The target is ribosome-binding factor A from Pseudomonadota.

Target sequence: MRSQRQLKVGEALRHALSGLFQRGDIPWPKGFVVPMITISEVTMSPDLRNATVYFLAMGGEGGDATQRVLSKIAGFFRHELAHAVKLRYVPNLVFEADTSLEYADNIERILSDPIVSKDLEMDENISLDPEEDI

Starting binder sequence: SDAAAFRQLRRLFARYQRIFNEYMRAMRAGEENIPVAREFLRQLHRLYRDLERYAERHPVFAGMAVGVMMYVAVVITNAQDALQYHEEKAAAQ

A model of the two together, with the target as the first chain:
Amino acid sequence: MRSQRQLKVGEALRHALSGLFQRGDIPWPKGFVVPMITISEVTMSPDLRNATVYFLAMGGEGGDATQRVLSKIAGFFRHELAHAVKLRYVPNLVFEADTSLEYADNIERILSDPIVSKDLEMDENISLDPEEDI
Amino acid sequence: SDAAAFRQLRRLFARYQRIFNEYMRAMRAGEENIPVAREFLRQLHRLYRDLERYAERHPVFAGMAVGVMMYVAVVITNAQDALQYHEEKAAAQ
């Protein structure tokens, strides 16, 4: 059960974070394959001092690896939020992978798998059977 | 054939990957946020429509195509929100 204040602040942070993730100066660790990151929800603690940031990661090294990286660079986002929103207290950020689209993640894996792609290419050779060309 | 239909779906998903890679390249190169986001959204909306048409034409793989569309729709919503954020910042100048 969240207050209207918690809901309004959470949405303001979600909105600002969505914009901040569209920046080229995010200090990603060297060698990290950056996924497409979507901020799906931000939930606030009752005292507004902690924000749980739910995110979707598509591609790259997956949600668990992305969560670890975001935790390491959370200070960058907290610092930028201090300039992006007007809050008395900039909350501590905790990043959690949002698994609500697991079905879509499985489809992405299937469509991106080189082994699956290779099997379909071999099937094309089989499809050259004259009986199936019609 | 089912194989040809699946290859077509894979090509549509590959287009998403290219759209995303160009978006990331542009951001890392320091290109302006608003034009970058607008081009990203333009390409995603076109991809979404192409996936819709694919799902209509290929019932065997329609479920997969709809799954990709759901993912693309979430990305579109987030990108629209990010674009609005940057437009608001620019207007406050």
């Amino acid at each position: 059960m969240r207050s209207q204040r918690q809901l309004k602040v959470g949405e303001a942070l979600r909105h600002a974070l969505s914009g901040l993730f569209q920046r080229g100066d995010i200090p990603w660790p060297k060698g990290f394959v950056v996924p497409m990151i979507t901020i799906s929800e931000v939930t606030m603690s009752p005292d507004l001092r902690n924000a749980t940031v739910y995110f979707l990661a598509m591609g790259g090294e997956g949600g668990d690896a992305t969560q670890r990286v975001l935790s390491k660079i959370a200070g960058f986002f907290r610092h930028e939020l201090a300039h992006a929103v007007k809050l008395r207290y900039v909350p501590n950020l905790v990043f959690e992978a949002d698994t609500s689209l697991e079905y879509a993640d499985n489809i992405e894996r299937i469509l991106s798998d080189p082994i699956v792609s290779k099997d379909l290419e071999m099937d094309e050779n089989i499809s050259l059977d004259p009986e199936e060309d019609i | 054939s089912d194989a040809a239909a699946f290859r077509q779906l894979r090509r549509l998903f590959a287009r998403y990957q290219r759209i995303f890679n160009e978006y990331m390249r542009a951001m890392r190169a320091g290109e302006e946020n608003i034009p970058v986001a607008r081009e990203f959204l333009r390409q995603l909306h076109r991809l979404y429509r192409d996936l819709e048409r694919y799902a209509e034409r290929h019932p065997v793989f329609a479920g997969m195509a709809v799954g990709v569309m759901m993912y693309v729709a979430v990305v579109i919503t987030n990108a629209q929100d990010a674009l609005q954020y940057h437009e608001e910042k620019a207007a406050a100048q």

All structures and binding effects here are predicted from modelled interfaces, not measured.

Trial 1. Suppose R7→I and N78→D are introduced into the starting binder, our first template. What happens to binding?

Prediction: It probably weakens greatly. In the template, R7 in helix 1 has no regular partner, while N78 in helix 3 rests against target T38. The variant cannot be placed reliably on the target. A negative charge beside T38 may be costly, but the two mutations cannot be judged separately.

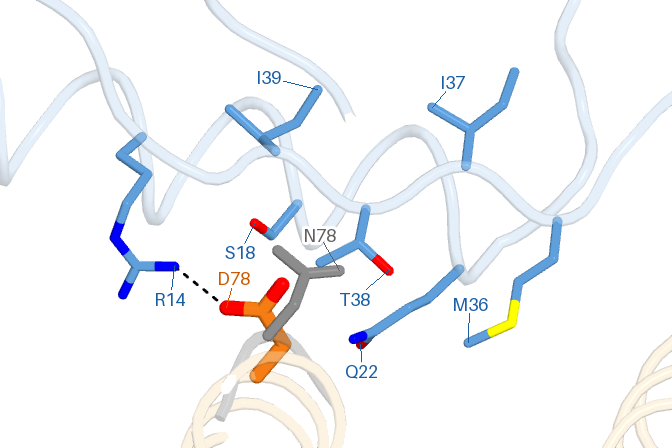
N78→D near target M36, I37 and T38, with the old side chain gray, the new one orange and target residues blue. These views use one predicted model apiece and draw its polar contacts as dashes; the text counts only contacts that most of the models share.

Trial 2. Should I prioritize F20→D with D81→P when choosing binders to make?

Prediction: No, expected binding falls sharply, and the binder's position becomes uncertain. F20 in helix 1 covers target P35 and M36, a greasy surface ill suited to aspartate. D81 in helix 3 forms a salt bridge with target R14 and a hydrogen bond with H15. Proline offers neither and tends to disrupt helices, so either mutation could be responsible.

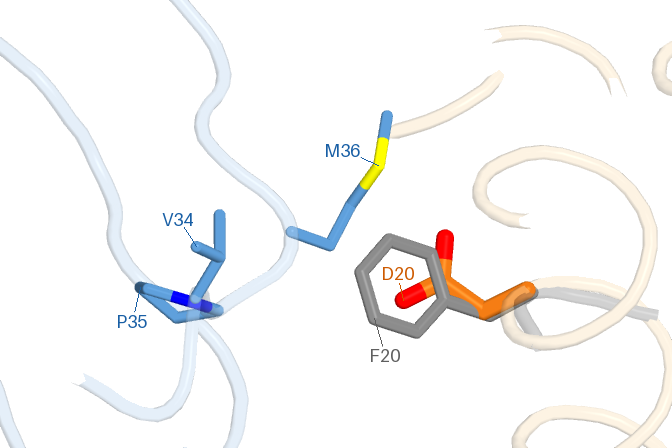
F20→D overlaid on the template's pose, beside target V34, P35 and M36.

Trial 3. How should the variant with Y16→M and N78→V rank against the template?

Prediction: Far below it, with no dependable binding arrangement. Y16 in helix 1 lies against target M58, and methionine gives up its broad ring. Valine removes the polar amide of N78 beside target T38. Both N78 replacements fare poorly, which hints that asparagine matters, though each comes with another mutation.

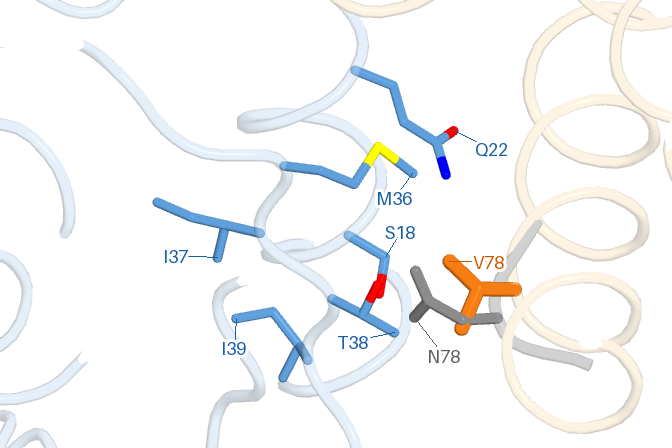
N78→V beside target M36, I37 and T38.

Trial 4. Tell me whether F6→Y with R7→F leaves binding better or worse than the template's.

Prediction: Much worse. F6 in helix 1 leans on target L111, where tyrosine would bring a hydroxyl toward a nonpolar side chain. Its neighbour R7 has no lasting contact to lose. The variant's placement is too uncertain to confirm a cause.

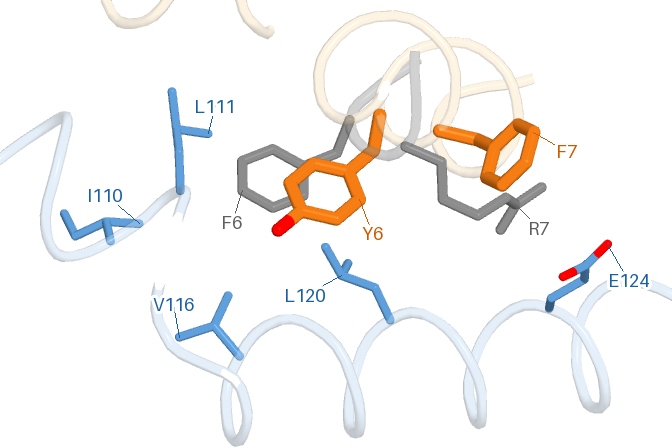
F6→Y and R7→F overlaid on the template's pose, near target L111, V116 and L120.

Trial 5. Compared with the template, does the version with F6→M and Y85→L have improved binding?

Prediction: No, modelled binding declines steeply, and no convincing complex emerges. Methionine replaces the ring that meets target L111. Y85 in helix 3 spreads across target H15, A16 and G19, and leucine may cover this shallow stretch of helix less well.

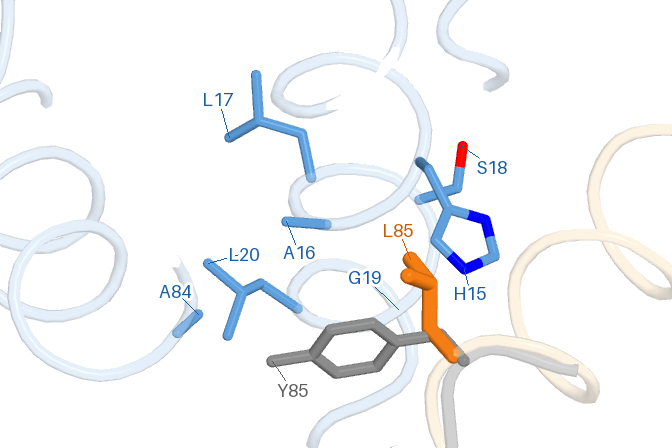
Y85→L overlaid on the template's pose, near target H15, A16 and G19.

Trial 6. Is the variant with N33→S and G67→A predicted to improve on the template?

Prediction: No, it is a step backward. N33, in a binder loop, hydrogen bonds with target Q22, and the shorter serine may not preserve that arrangement. G67 in helix 3 only grazes target Y103, A104 and I107. The variant has no trustworthy pose to show whether an added methyl fits there.

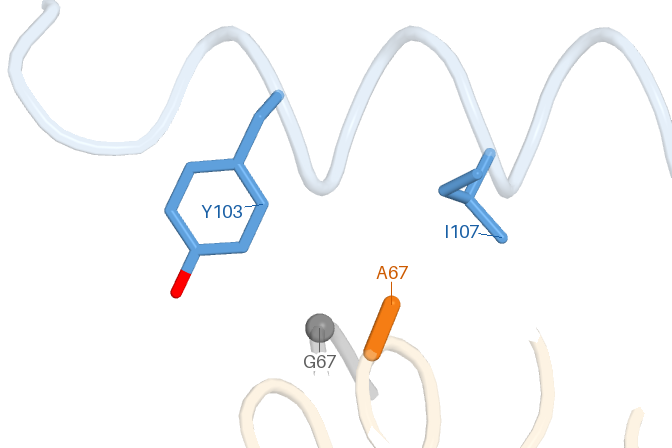
G67→A beside target Y103 and I107.

Trial 7. Suppose the binder receives L9→S and V74→A. How does binding respond?

Prediction: It probably weakens, and the docking becomes unreliable. L9 in helix 1 touches target L111, while V74 in helix 3 sits against target T38 and L101. Both replacements shrink a hydrophobic side chain, so lost nonpolar contact is a plausible cause.

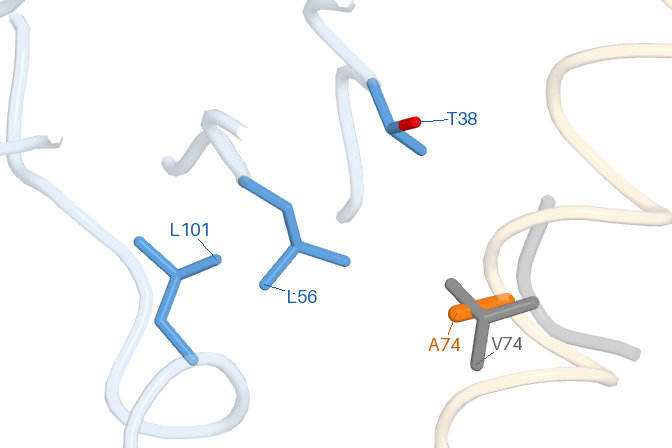
V74→A near target T38, L56 and L101.

Trial 8. Should I prioritize F13→H with T77→I?

Prediction: Yes, expected binding rises greatly, and this becomes the template. F13 in helix 1 lies against target E108 and L111. Histidine keeps those contacts, reaches S112 and hydrogen bonds to E108, suggesting that a polar ring suits this partly charged patch.

Position 77 in helix 3 has no consistent partner before or after, though isoleucine could stabilize the helix. Elsewhere, binder R10 gains target V116 and L120 and binder M70 gains A104, while V74 loses L101. Neither mutation can take the credit alone.

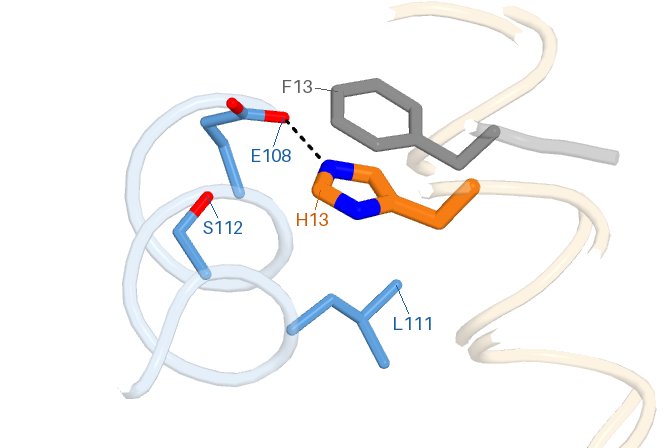
F13→H beside target E108, L111 and S112.

Trial 9. Where does Q17→R rank against the template?

Prediction: Below it. Q17 in helix 1 hydrogen bonds to target S112 in the starting design, but in this template neither glutamine nor arginine holds a contact. Binder R10 gains a hydrogen bond to target S117, and binder Y71 loses its packing against D105. These indirect changes do not clearly explain the decline.

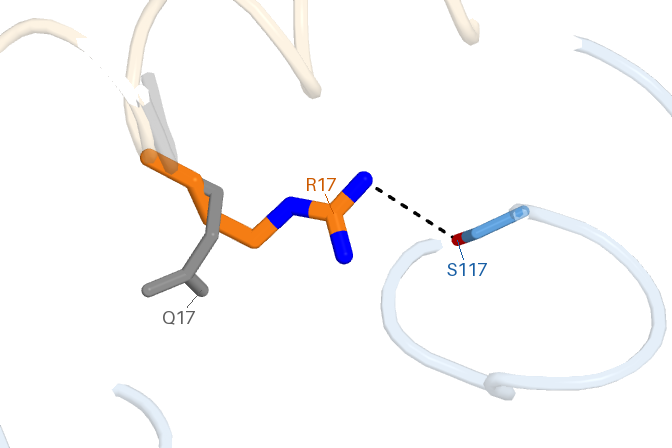
Q17→R with target S117.

Trial 10. Tell me whether G67→A alone makes binding better or worse.

Prediction: Neither, it looks about equal, so glycine stays. The new methyl nestles against target Y103 and I107. However, binder G63 loses its backbone hydrogen bond to Y103, M70 loses A104 and Y71 loses E108, perhaps cancelling the gain. This casts suspicion on N33→S in trial 6, although the template differs.

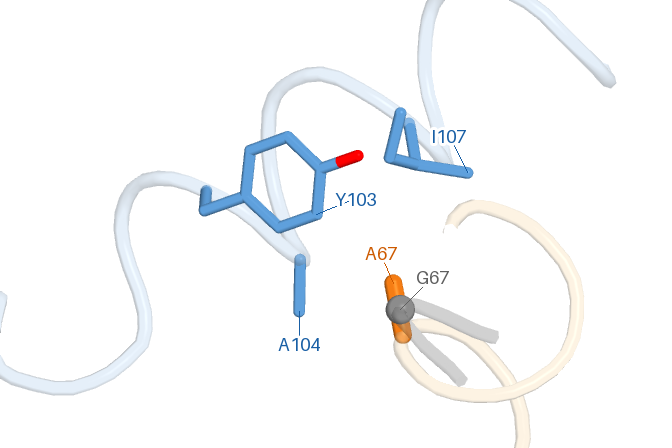
G67→A beside target Y103, A104 and I107.

Trial 11. Compared with the template, does V75→F improve binding?

Prediction: Yes, modelled binding improves greatly, and the mutation is carried forward. V75 in helix 3 contacts target M36 and M58, whereas phenylalanine keeps only M36 and the binder shifts. Binder F20 moves from target P35 to M58, Y23 moves from Q22 to M36, and Q17 regains its hydrogen bond to S112 as H13 leaves that residue.

This single mutation owns the gain. It probably works by reseating the binder so that several aromatic rings surround the target's methionines, whose flexible side chains fit well against rings.

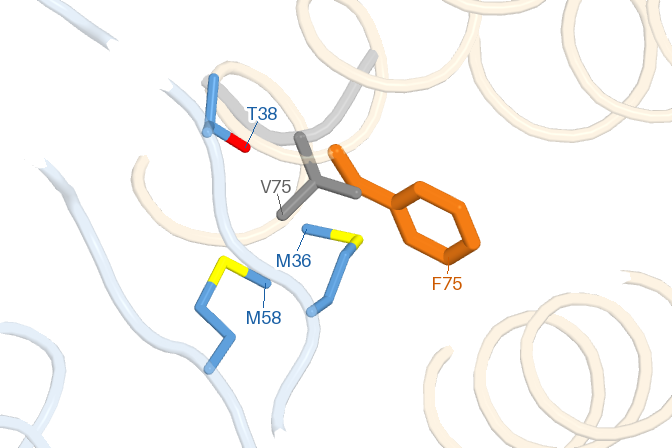
V75→F near target M36, T38 and M58.

Trial 12. Is F20→L with M27→Q predicted to be an improvement?

Prediction: No, it is a large step backward. F20 spans target M36, M58 and G59, but leucine engages none of them. M27, further along helix 1, only brushes target Q22, and glutamine loses that touch.

The binder shifts again. L9 gains target L111 and F75 gains M58, but M24 loses M36, V74 loses T38, and R28 loses its hydrogen bond to the V34 backbone. Removing the F20 ring is the likelier cause, consistent with trial 2, though neither trial isolates it.

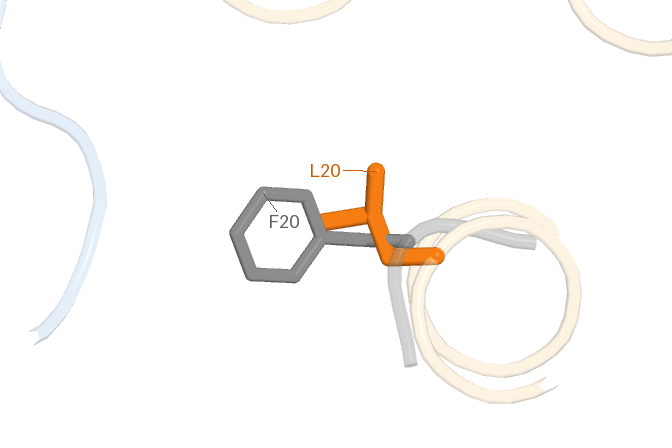
F20→L with the old binder overlaid on the new pose and no target residue near enough to draw.

Trial 13. Suppose A3→D and F6→M are introduced. What happens to binding?

Prediction: Probably little, and the template stays. Position 3, near the start of helix 1, is free of the target with either residue. F6 meets target L111 and L120, while methionine merely skims L120. The ring therefore seems dispensable here, making Y85→L the stronger suspect in trial 5, albeit on another template.

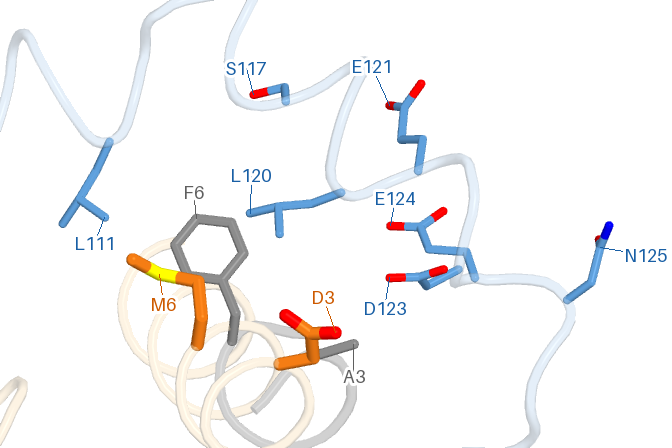
F6→M and A3→D near target L111, L120 and E124.

Trial 14. Should I prioritize E32→M with Y71→K?

Prediction: Yes, expected binding rises, and both mutations join the template. Y71 in helix 3 contacts target M58, L101, A104, D105 and E108, hydrogen bonding to D105. Lysine keeps contact with the nonpolar residues and forms salt bridges with D105 and E108. A hydrocarbon stem with a positive tip seems well matched to this mixed surface.

Loop residue E32 only grazes target Q22, and methionine has no partner. Binder L9 gains target L111, while H13 and Q17 lose their hydrogen bonds to E108 and S112. Lysine is the more plausible contributor, but it is not tested alone.

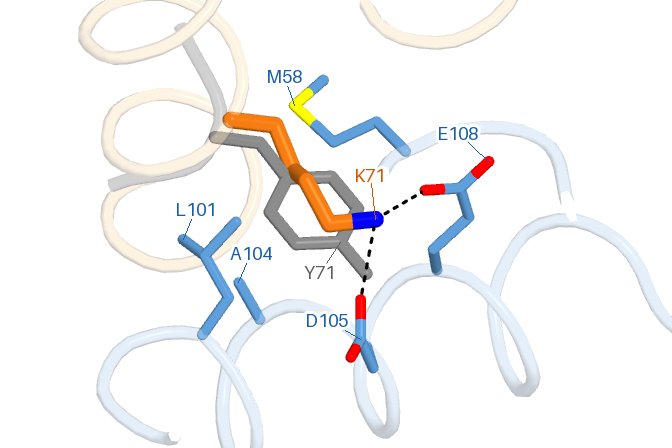
Y71→K among target M58, L101, A104, D105 and E108.

Trial 15. How should R7→F with G63→A rank against the template?

Prediction: About level, so neither is kept. R7 now forms a salt bridge with target E132, which phenylalanine gives up without finding another partner. That bridge, near the target's end, may contribute little. Position 63 in helix 3 hydrogen bonds to target Y103 through its backbone, so alanine can preserve the bond.

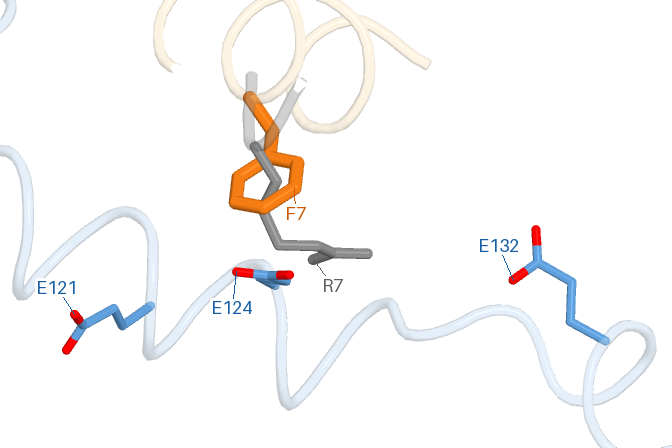
R7→F near target E121, E124 and E132.

Trial 16. Tell me whether A4→E with F6→M leaves binding better or worse.

Prediction: Neither, it looks about equal, and the template stands. A4 in helix 1 makes glancing contact with target E132, and glutamate makes none. F6 touches target L111, S117 and L120, whereas methionine only brushes L111, and binder R10 loses S117. As in trial 13, this edge of the interface appears forgiving.

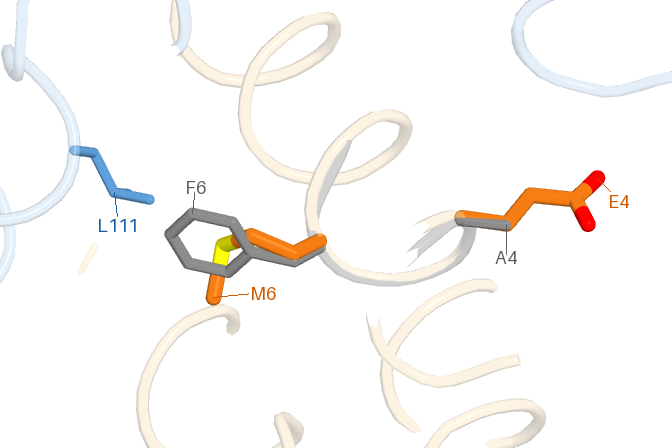
F6→M and A4→E near target L111, with the old binder overlaid on the new pose.

The best design overall comes from trial 14 and carries F13→H, E32→M, Y71→K, V75→F and T77→I. It is predicted to bind far better than the start, with a confidently modelled interface.

Final binder sequence: SDAAAFRQLRRLHARYQRIFNEYMRAMRAGEMNIPVAREFLRQLHRLYRDLERYAERHPVFAGMAVGVMMKVAVFIINAQDALQYHEEKAAAQ

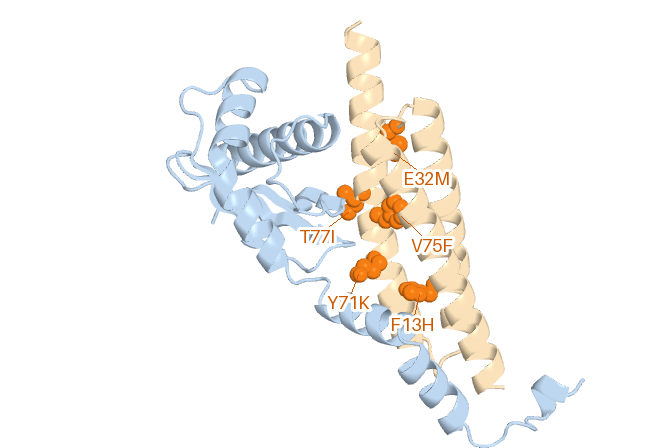
The final complex, with the target pale blue, the binder pale orange and side chains that differ from the start as orange spheres.

The predictions favor aromatic cover for target M36 and M58, supplied by binder Y16, F20, Y23 and F75. The evidence is clearest for phenylalanine at 75. Nearby, they favor keeping nonpolar V74 against target T38, L56 and L101, and L9 and M64 against L111.

At target D105 and E108, the favored design places a long, positive side chain at binder position 71. It also has a polar ring at 13, although histidine's hydrogen bond does not persist. Along helix 3, N78 hydrogen bonds to target T38 and the I37 backbone, D81 pairs with R14, and Y85 covers G19, Q22 and R23.

The predictions argue against arginine at binder position 17. Less directly, since these mutations come in pairs, they discourage removing the rings at 16, 20 or 85, shrinking 9 or 74, replacing N33 or N78, and putting proline at 81. On later templates, the mutations tried at 3, 4, 6, 7, 63 and 67 leave predicted binding about unchanged.